Scientist: A tryptophan on a loop stands out at this site, with side chains from two binder helices gathered around it. The target is a WYL domain-containing protein from Actinomycetes, possibly just one domain of it.

Its sequence is: MTAPDRGDEAAAWPCRGSAVLALLASTVARFAPGGSTVEHVTATTCRLTLGAWSWPGLAGLLLTFDADLTAIEPAELRQALHALRTRITTALRPSPRLDGRSQE

The starting design, a 92-residue minibinder, is: SPRKLSADQAIALLERNADVIQSGRGSALLRTPAMRRFAARSQLMQFGRYVLRQGYSKEDRRRAVAAMRKEARRFDLEGDPAVREIIEEILQ

Co-folded model of the target and the binder:
Amino acid sequence: MTAPDRGDEAAAWPCRGSAVLALLASTVARFAPGGSTVEHVTATTCRLTLGAWSWPGLAGLLLTFDADLTAIEPAELRQALHALRTRITTALRPSPRLDGRSQE
Amino acid sequence: SPRKLSADQAIALLERNADVIQSGRGSALLRTPAMRRFAARSQLMQFGRYVLRQGYSKEDRRRAVAAMRKEARRFDLEGDPAVREIIEEILQ
């Protein structure tokens, strides 16, 4: 996080979560929302902790970093990402009416 | 499910996050007024949806809307159709 003051204010949000991102901590800190924290993990990864008004909103914030996510917490955040995965999979299916008449 | 905040806690959080957005300090996503306005709009919409789901009293909903209008003026969003629509929905 580039702001100097701190206290991890993610706890004030109705949804608080974290993930390890495959990005440098310095890169993530430049774009991190206010009240988030960024912790160095390895030379090429960091942990971002942040809050949001909803679990889908929190999932979306993480996805905007456009990098691999691991160690996603808590379970509600993982569930929001799973729900999104299911919706994307459905959206990408070919239309059965155009392709699938009489197939076995 | 999201943690349940009192109306006072939710309003304080909205106001604090709006101050962070307006300051623009240290974030590449908040460098210009247009970027700050966009971020503020997103926060107002997410806050409004949160309020709609909380079952707040009519009085508390009015207080939340007053806070939303204050922040909308701050970011030149009073005329934004989506912001106006969600405010109307909260007040119904």

Colleague: That residue is target Trp53. Every structure and outcome we discuss is computed rather than measured.

Scientist: The first round gives the binder p.Leu14Pro in helix 1 and p.Phe47Leu in helix 2. What happens?

Colleague: The modelled interface deteriorates sharply, and no reliable complex emerges. Originally, binder Phe47 rests against target Trp53 and binder Leu14 grazes it. Proline may disrupt the helix, while leucine offers less surface than an aromatic ring. The starting design remains the incumbent, the best so far, on which each round builds.

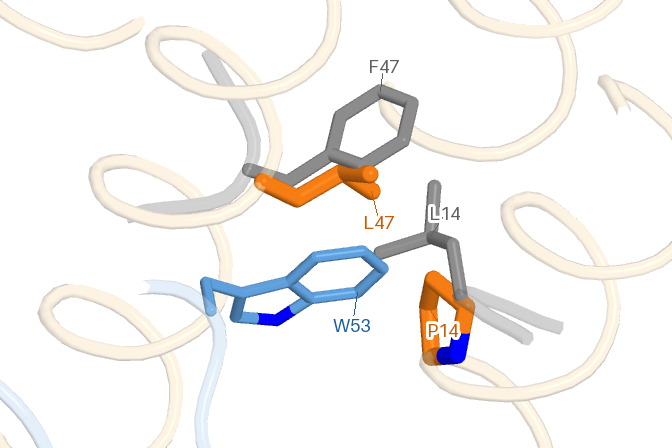
Binder p.Phe47Leu and p.Leu14Pro beside target Trp53, with old side chains gray, new ones orange and target residues blue. Throughout, dashed lines are the polar contacts of just the one model drawn; a bond that most other predictions lack is treated as absent in the text.

Scientist: What about p.Pro2Ile and p.Leu5Ser in the opening loop, with p.Leu13Ile in helix 1?

Colleague: Predicted affinity decreases steeply, with no dependable binding mode. The original side chains together cover target residues Ala12 through Cys15, and Trp53. Polar serine and altered branching plausibly spoil that hydrophobic fit.

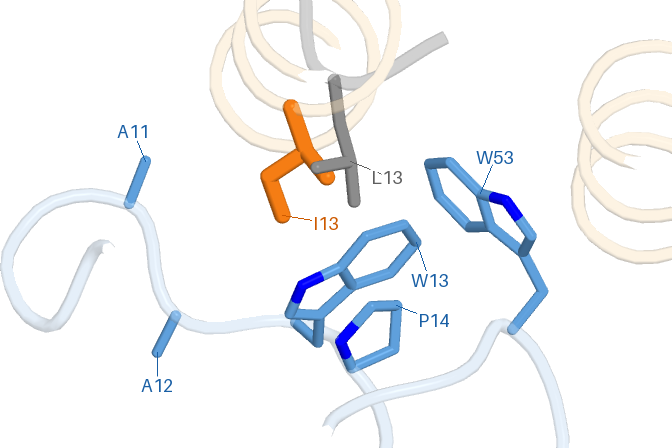
Binder p.Leu13Ile with target Ala11, Ala12, Trp13, Pro14 and Trp53.

Scientist: And p.Arg3Glu and p.Leu5Gln in that loop, plus p.Arg16Tyr in helix 1?

Colleague: The modelled interface deteriorates greatly, leaving the binder's placement uncertain. In the incumbent, Arg3 hydrogen-bonds to the backbone of target Ala11 and Ala12, and joins binder Leu5 against target Pro14. Glutamate's side chain cannot donate those bonds, and glutamine is more polar than leucine. Binder Arg16 has little contact to lose.

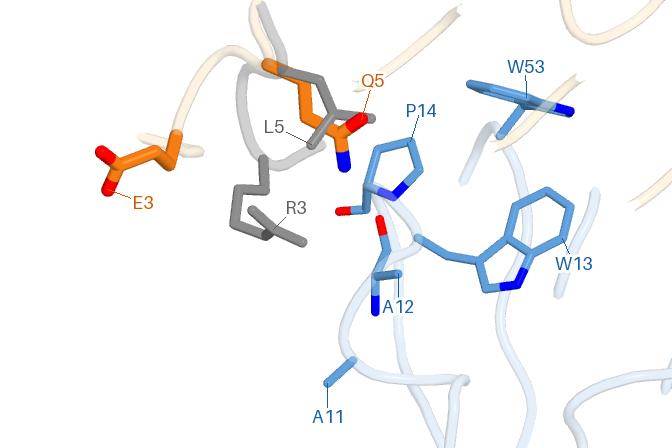
Binder p.Arg3Glu and p.Leu5Gln, overlaid on the earlier pose, with target Ala11, Ala12, Trp13, Pro14 and Trp53.

Scientist: How do p.Asn17Gln in helix 1 and p.Leu29Arg in the following loop fare?

Colleague: Predicted affinity increases, and both mutations enter the incumbent. Binder Gln17 lies against target Trp13, as asparagine does. Binder Arg29 preserves leucine's contact with target Phe31 and adds hydrogen bonds to target Thr64's side chain and backbone. Its hydrocarbon stem and polar tip seem to suit that mixed surface, though neither mutation is tested alone.

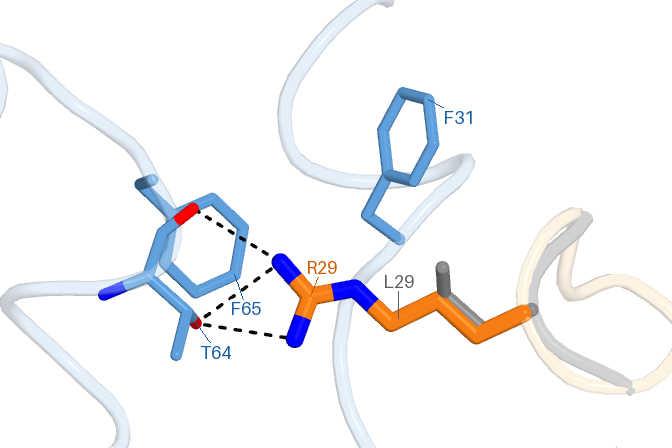
Binder p.Leu29Arg with target Phe31, Thr64 and Phe65.

Scientist: What follows from p.Arg16Glu, the loop mutation p.Ala28Leu, and p.Gln43Met in helix 2?

Colleague: The modelled interface deteriorates. In this incumbent, Arg16 forms a salt bridge with target Glu9, which glutamate cannot keep. Binder Met43 loses glutamine's hydrogen bond to target Trp53. Binder Gln17 picks up a bond to that tryptophan and binder Leu28 leans on target Arg30, apparently without compensating.

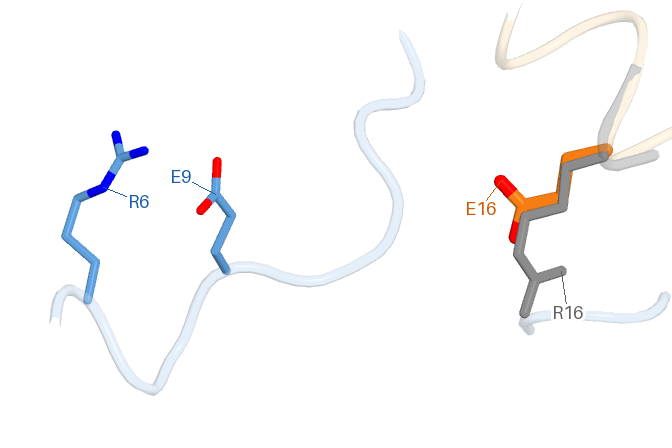
Binder p.Arg16Glu with target Arg6 and Glu9.

Scientist: Suppose the mutations are p.Leu13Phe and p.Ala28Met?

Colleague: Predicted affinity decreases sharply. The larger side chains add packing against target Glu9 and Arg30, respectively. However, binder Leu5 leaves target Pro14, binder Gln43 loses its bond to target Trp53, and binder Arg29 trades target Thr64's backbone for Phe31's. Extra bulk may be shifting the binder.

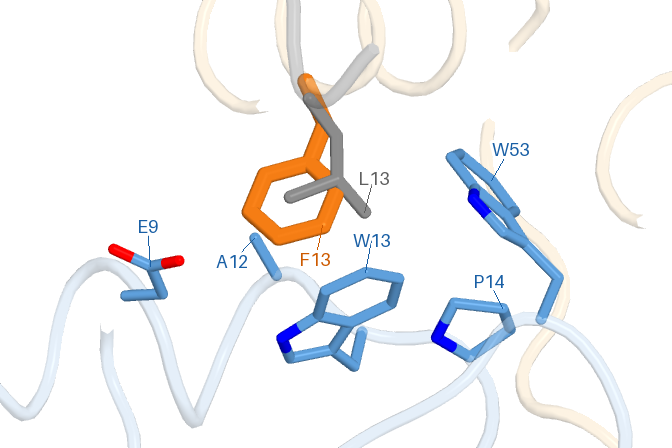
Binder p.Leu13Phe with target Glu9, Ala12, Trp13, Pro14 and Trp53.

Scientist: What do p.Arg3Leu and p.Ala28Lys do?

Colleague: They decrease predicted affinity. Binder Leu3 keeps the packing and main-chain bond with target Pro14, but loses arginine's bonds to the target backbone from Ala11 to Trp13. Binder Lys28 puts positive charge near target Arg30, which probably repels it.

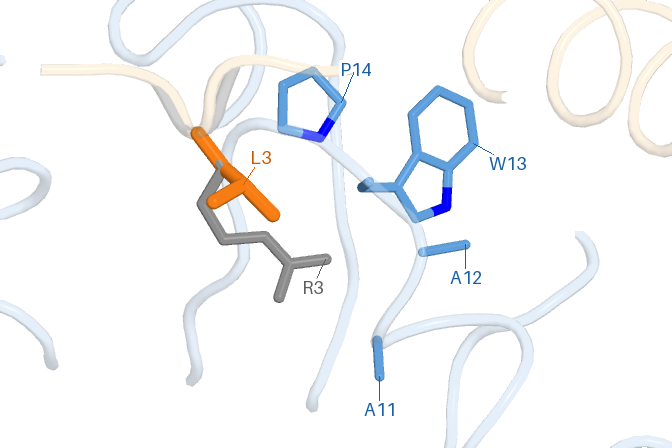
Binder p.Arg3Leu with target Ala11, Ala12, Trp13 and Pro14.

Scientist: How about p.Ala10Phe in helix 1, p.Gly26Glu in the loop, and p.Gln43Ile?

Colleague: The modelled interface deteriorates severely, with no trustworthy docking. Binder Ala10 sits against target Trp53, where phenylalanine may not fit, and isoleucine cannot reproduce glutamine's hydrogen bond to that residue. Binder Gly26 only brushes target Ala29 and Arg30, but replacing it could restrict the loop.

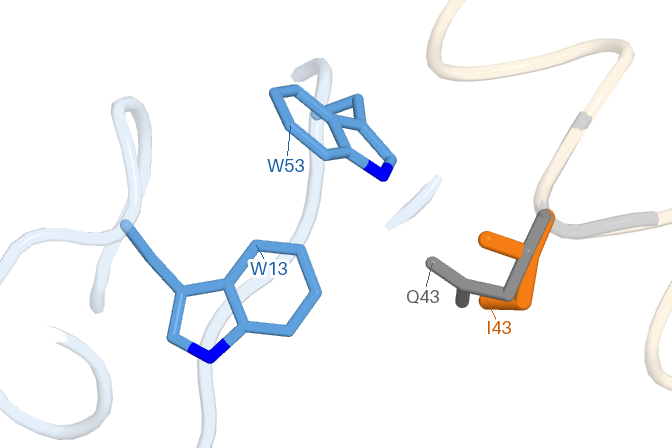
Binder p.Gln43Ile, overlaid on the earlier pose, with target Trp13 and Trp53.

Scientist: And p.Leu14Phe, with p.Ser42Arg and p.Gln46Glu in helix 2?

Colleague: The modelled interface improves, making this the incumbent. Binder Phe14 presses on target Trp53, which leucine only skims. Binder Arg42 hydrogen-bonds to target Gly57's backbone, whereas serine has no stable partner. Binder Glu46 stays against target Trp53 and adds a hydrogen bond to target Ser54. Any of these could contribute, and the gain comes despite binder Gln43 losing its bond to the tryptophan.

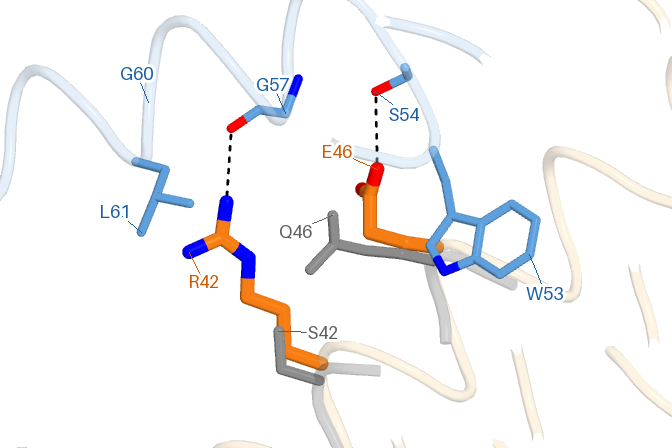
Binder p.Gln46Glu and p.Ser42Arg with target Trp53, Ser54, Gly57, Gly60 and Leu61.

Scientist: What comes of p.Leu13Phe, p.Phe14Met and, in helix 2, p.Tyr50Phe?

Colleague: Predicted affinity decreases. Each position keeps its partners, including target Trp53, and new contacts appear elsewhere, so the contacts do not explain this result.

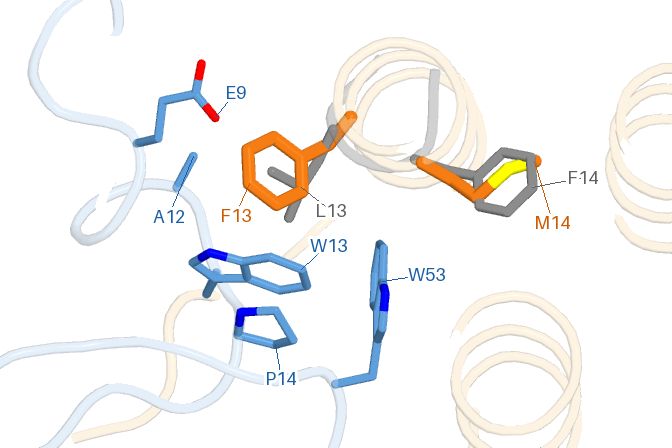
Binder p.Leu13Phe and p.Phe14Met with target Glu9, Ala12, Trp13, Pro14 and Trp53.

Scientist: How does the round with p.Phe47Glu and p.Arg53Lys, both in helix 2, go?

Colleague: Predicted affinity decreases greatly. Binder Glu47 still meets target Trp53, but burying a charge there is probably costly. Binder Lys53 loses arginine's marginal contacts. Elsewhere, binder Ala10 leaves the tryptophan, and binder Arg29 and Arg42 lose their bonds to the backbone of target Thr64 and Gly57.

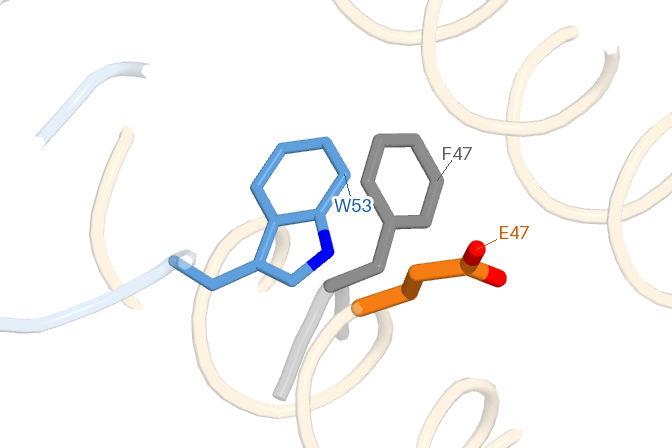
Binder p.Phe47Glu with target Trp53.

Scientist: What about p.Val20Arg in helix 1 and p.Ala39Trp in helix 2?

Colleague: Predicted affinity increases, and the incumbent takes both. Where valine merely grazes target Gly34, binder Arg20 lies against it, bonds to its backbone and forms a salt bridge with target Glu9. Binder Trp39 reaches target Leu61, adding hydrophobic contact that alanine lacks. Together these seem to outweigh binder Arg3 losing its bond to target Trp13's backbone.

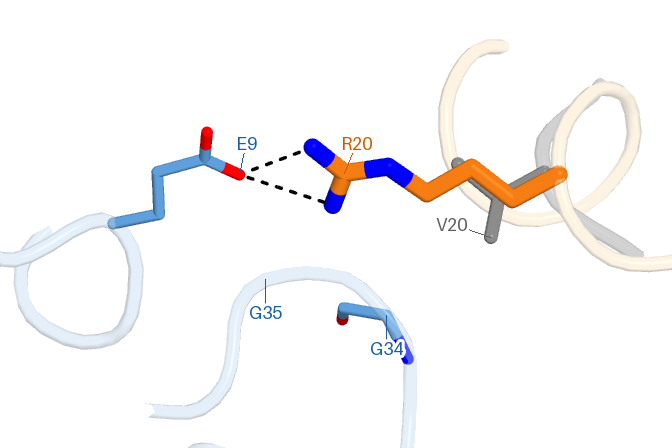
Binder p.Val20Arg with target Glu9, Gly34 and Gly35.

Scientist: And p.Arg20Val with p.Glu46Gln, restoring the starting residues?

Colleague: The modelled interface deteriorates. Binder Val20 gives up the links to target Glu9 and Gly34, while binder Gln46 still touches target Trp53 but drops the bond to Ser54. Binder Arg31 also approaches the like-charged target Arg30. This supports the incumbent's arginine and glutamate without separating their effects.

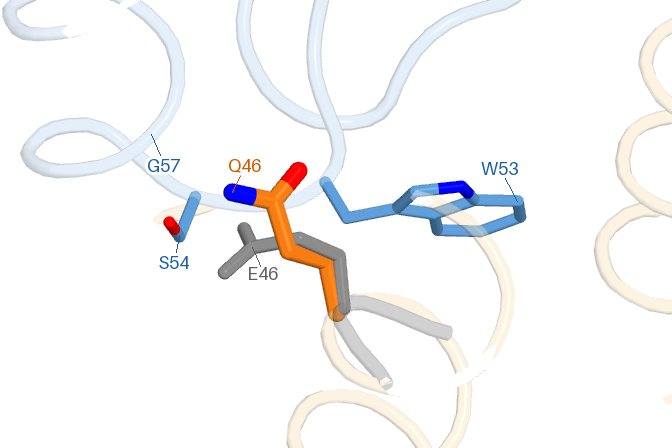
Binder p.Glu46Gln with target Trp53, Ser54 and Gly57.

Scientist: What happens with p.Leu13Phe, p.Arg20His and p.Ala28Arg?

Colleague: Predicted affinity decreases. Binder His20, shorter and usually neutral, loses the salt bridge to target Glu9 and the bond to Gly34. Binder Arg28 sets its charge beside target Arg30, likely unfavorably. Binder Phe13 adds contact with target Glu9 without rescuing the combination.

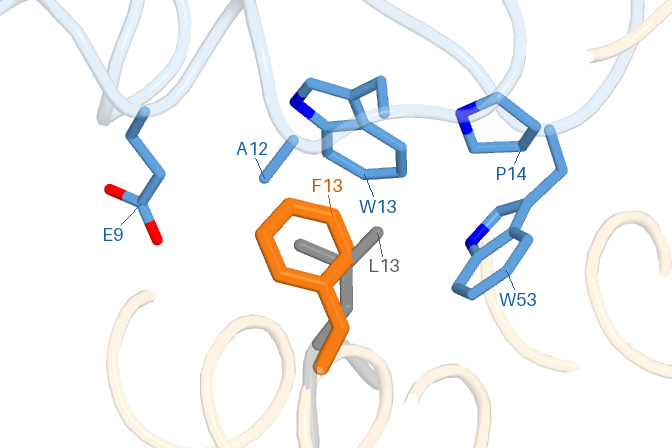
Binder p.Leu13Phe with target Glu9, Ala12, Trp13, Pro14 and Trp53.

Scientist: How do p.Arg16Lys, p.Arg29Lys and p.Gln43Arg compare with the incumbent?

Colleague: The modelled interface deteriorates sharply. Binder Lys16 gains a salt bridge to target Glu9, and binder Arg43 settles against target Trp13. But binder Lys29 retains only target Phe31, losing arginine's bonds to Thr64 and contact with Phe65. Hydrogen bonds from binder Ser27 to target Phe31 and binder Glu46 to target Ser54 also vanish. Positive charge alone seems insufficient at binder position 29.

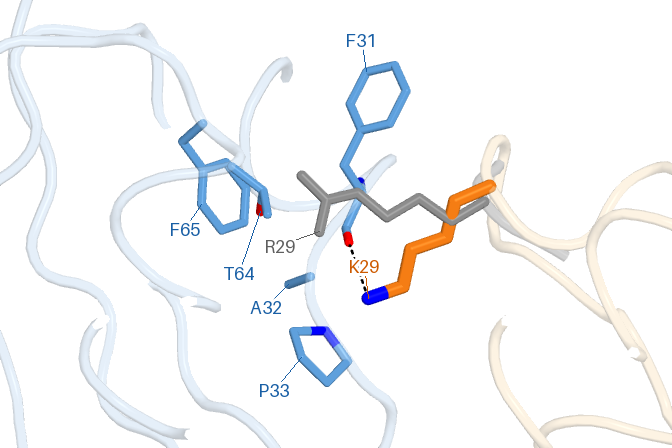
Binder p.Arg29Lys with target Phe31, Ala32, Pro33, Thr64 and Phe65.

Scientist: And p.Arg20Met with p.Arg29Glu?

Colleague: Predicted affinity decreases steeply. Binder Met20 still touches target Gly34, and binder Glu29 target Phe31, but the arginines' polar links disappear, as does binder Ser27's hydrogen bond. The remaining packing appears inadequate, even with binder Gln43 bonding to target Trp53 again.

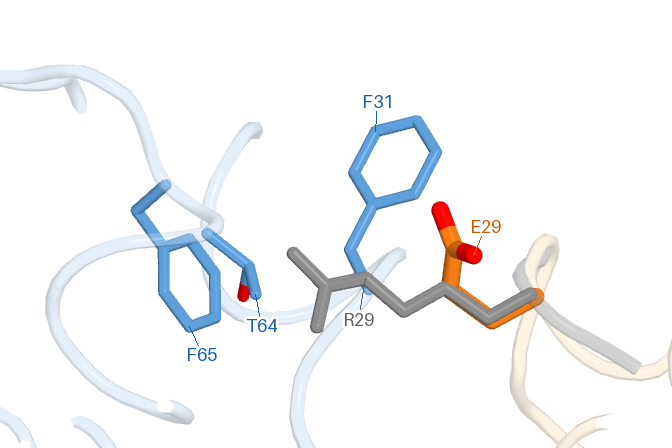
Binder p.Arg29Glu with target Phe31, Thr64 and Phe65.

Scientist: Which design comes out best overall?

Colleague: The one carrying p.Leu14Phe, p.Asn17Gln, p.Val20Arg, p.Leu29Arg, p.Ala39Trp, p.Ser42Arg and p.Gln46Glu. Its modelled interface improves greatly on the start and is predicted with confidence.

Its sequence is: SPRKLSADQAIALFERQADRIQSGRGSARLRTPAMRRFWARRQLMEFGRYVLRQGYSKEDRRRAVAAMRKEARRFDLEGDPAVREIIEEILQ

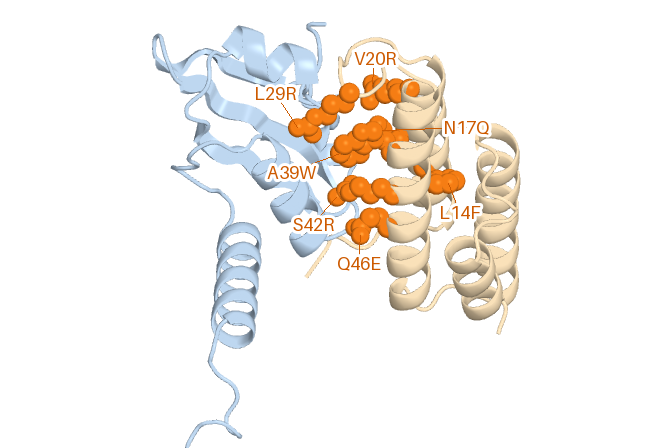
The whole final complex, with the target pale blue, the binder pale orange and side chains that differ from the start as orange spheres.

Scientist: So what does this target want from a binder?

Colleague: The predictions favor a largely hydrophobic cradle for target Trp53, built from binder Ala10, Leu13, Phe14, Phe47 and Tyr50, with binder Glu46 bonding to target Ser54 alongside. Binder Pro2, Arg3 and Leu5 cover target Pro14, while binder Gln17 meets target Trp13 and binder Trp39 meets target Leu61.

They also favor arginine where its long side chain can donate hydrogen bonds: binder position 3 to target Ala11 and Ala12, 20 to Gly34 with a salt bridge to Glu9, 29 to Thr64, and 42 to Gly57.

Because the mutations come in groups, individual preferences remain inferences. Still, the predictions favor binders that avoid proline in helix 1, polar residues at 5, charge at 47, extra bulk at 10 or 13, lysine or glutamate at 29, and large or positive side chains at 28, beside target Arg30.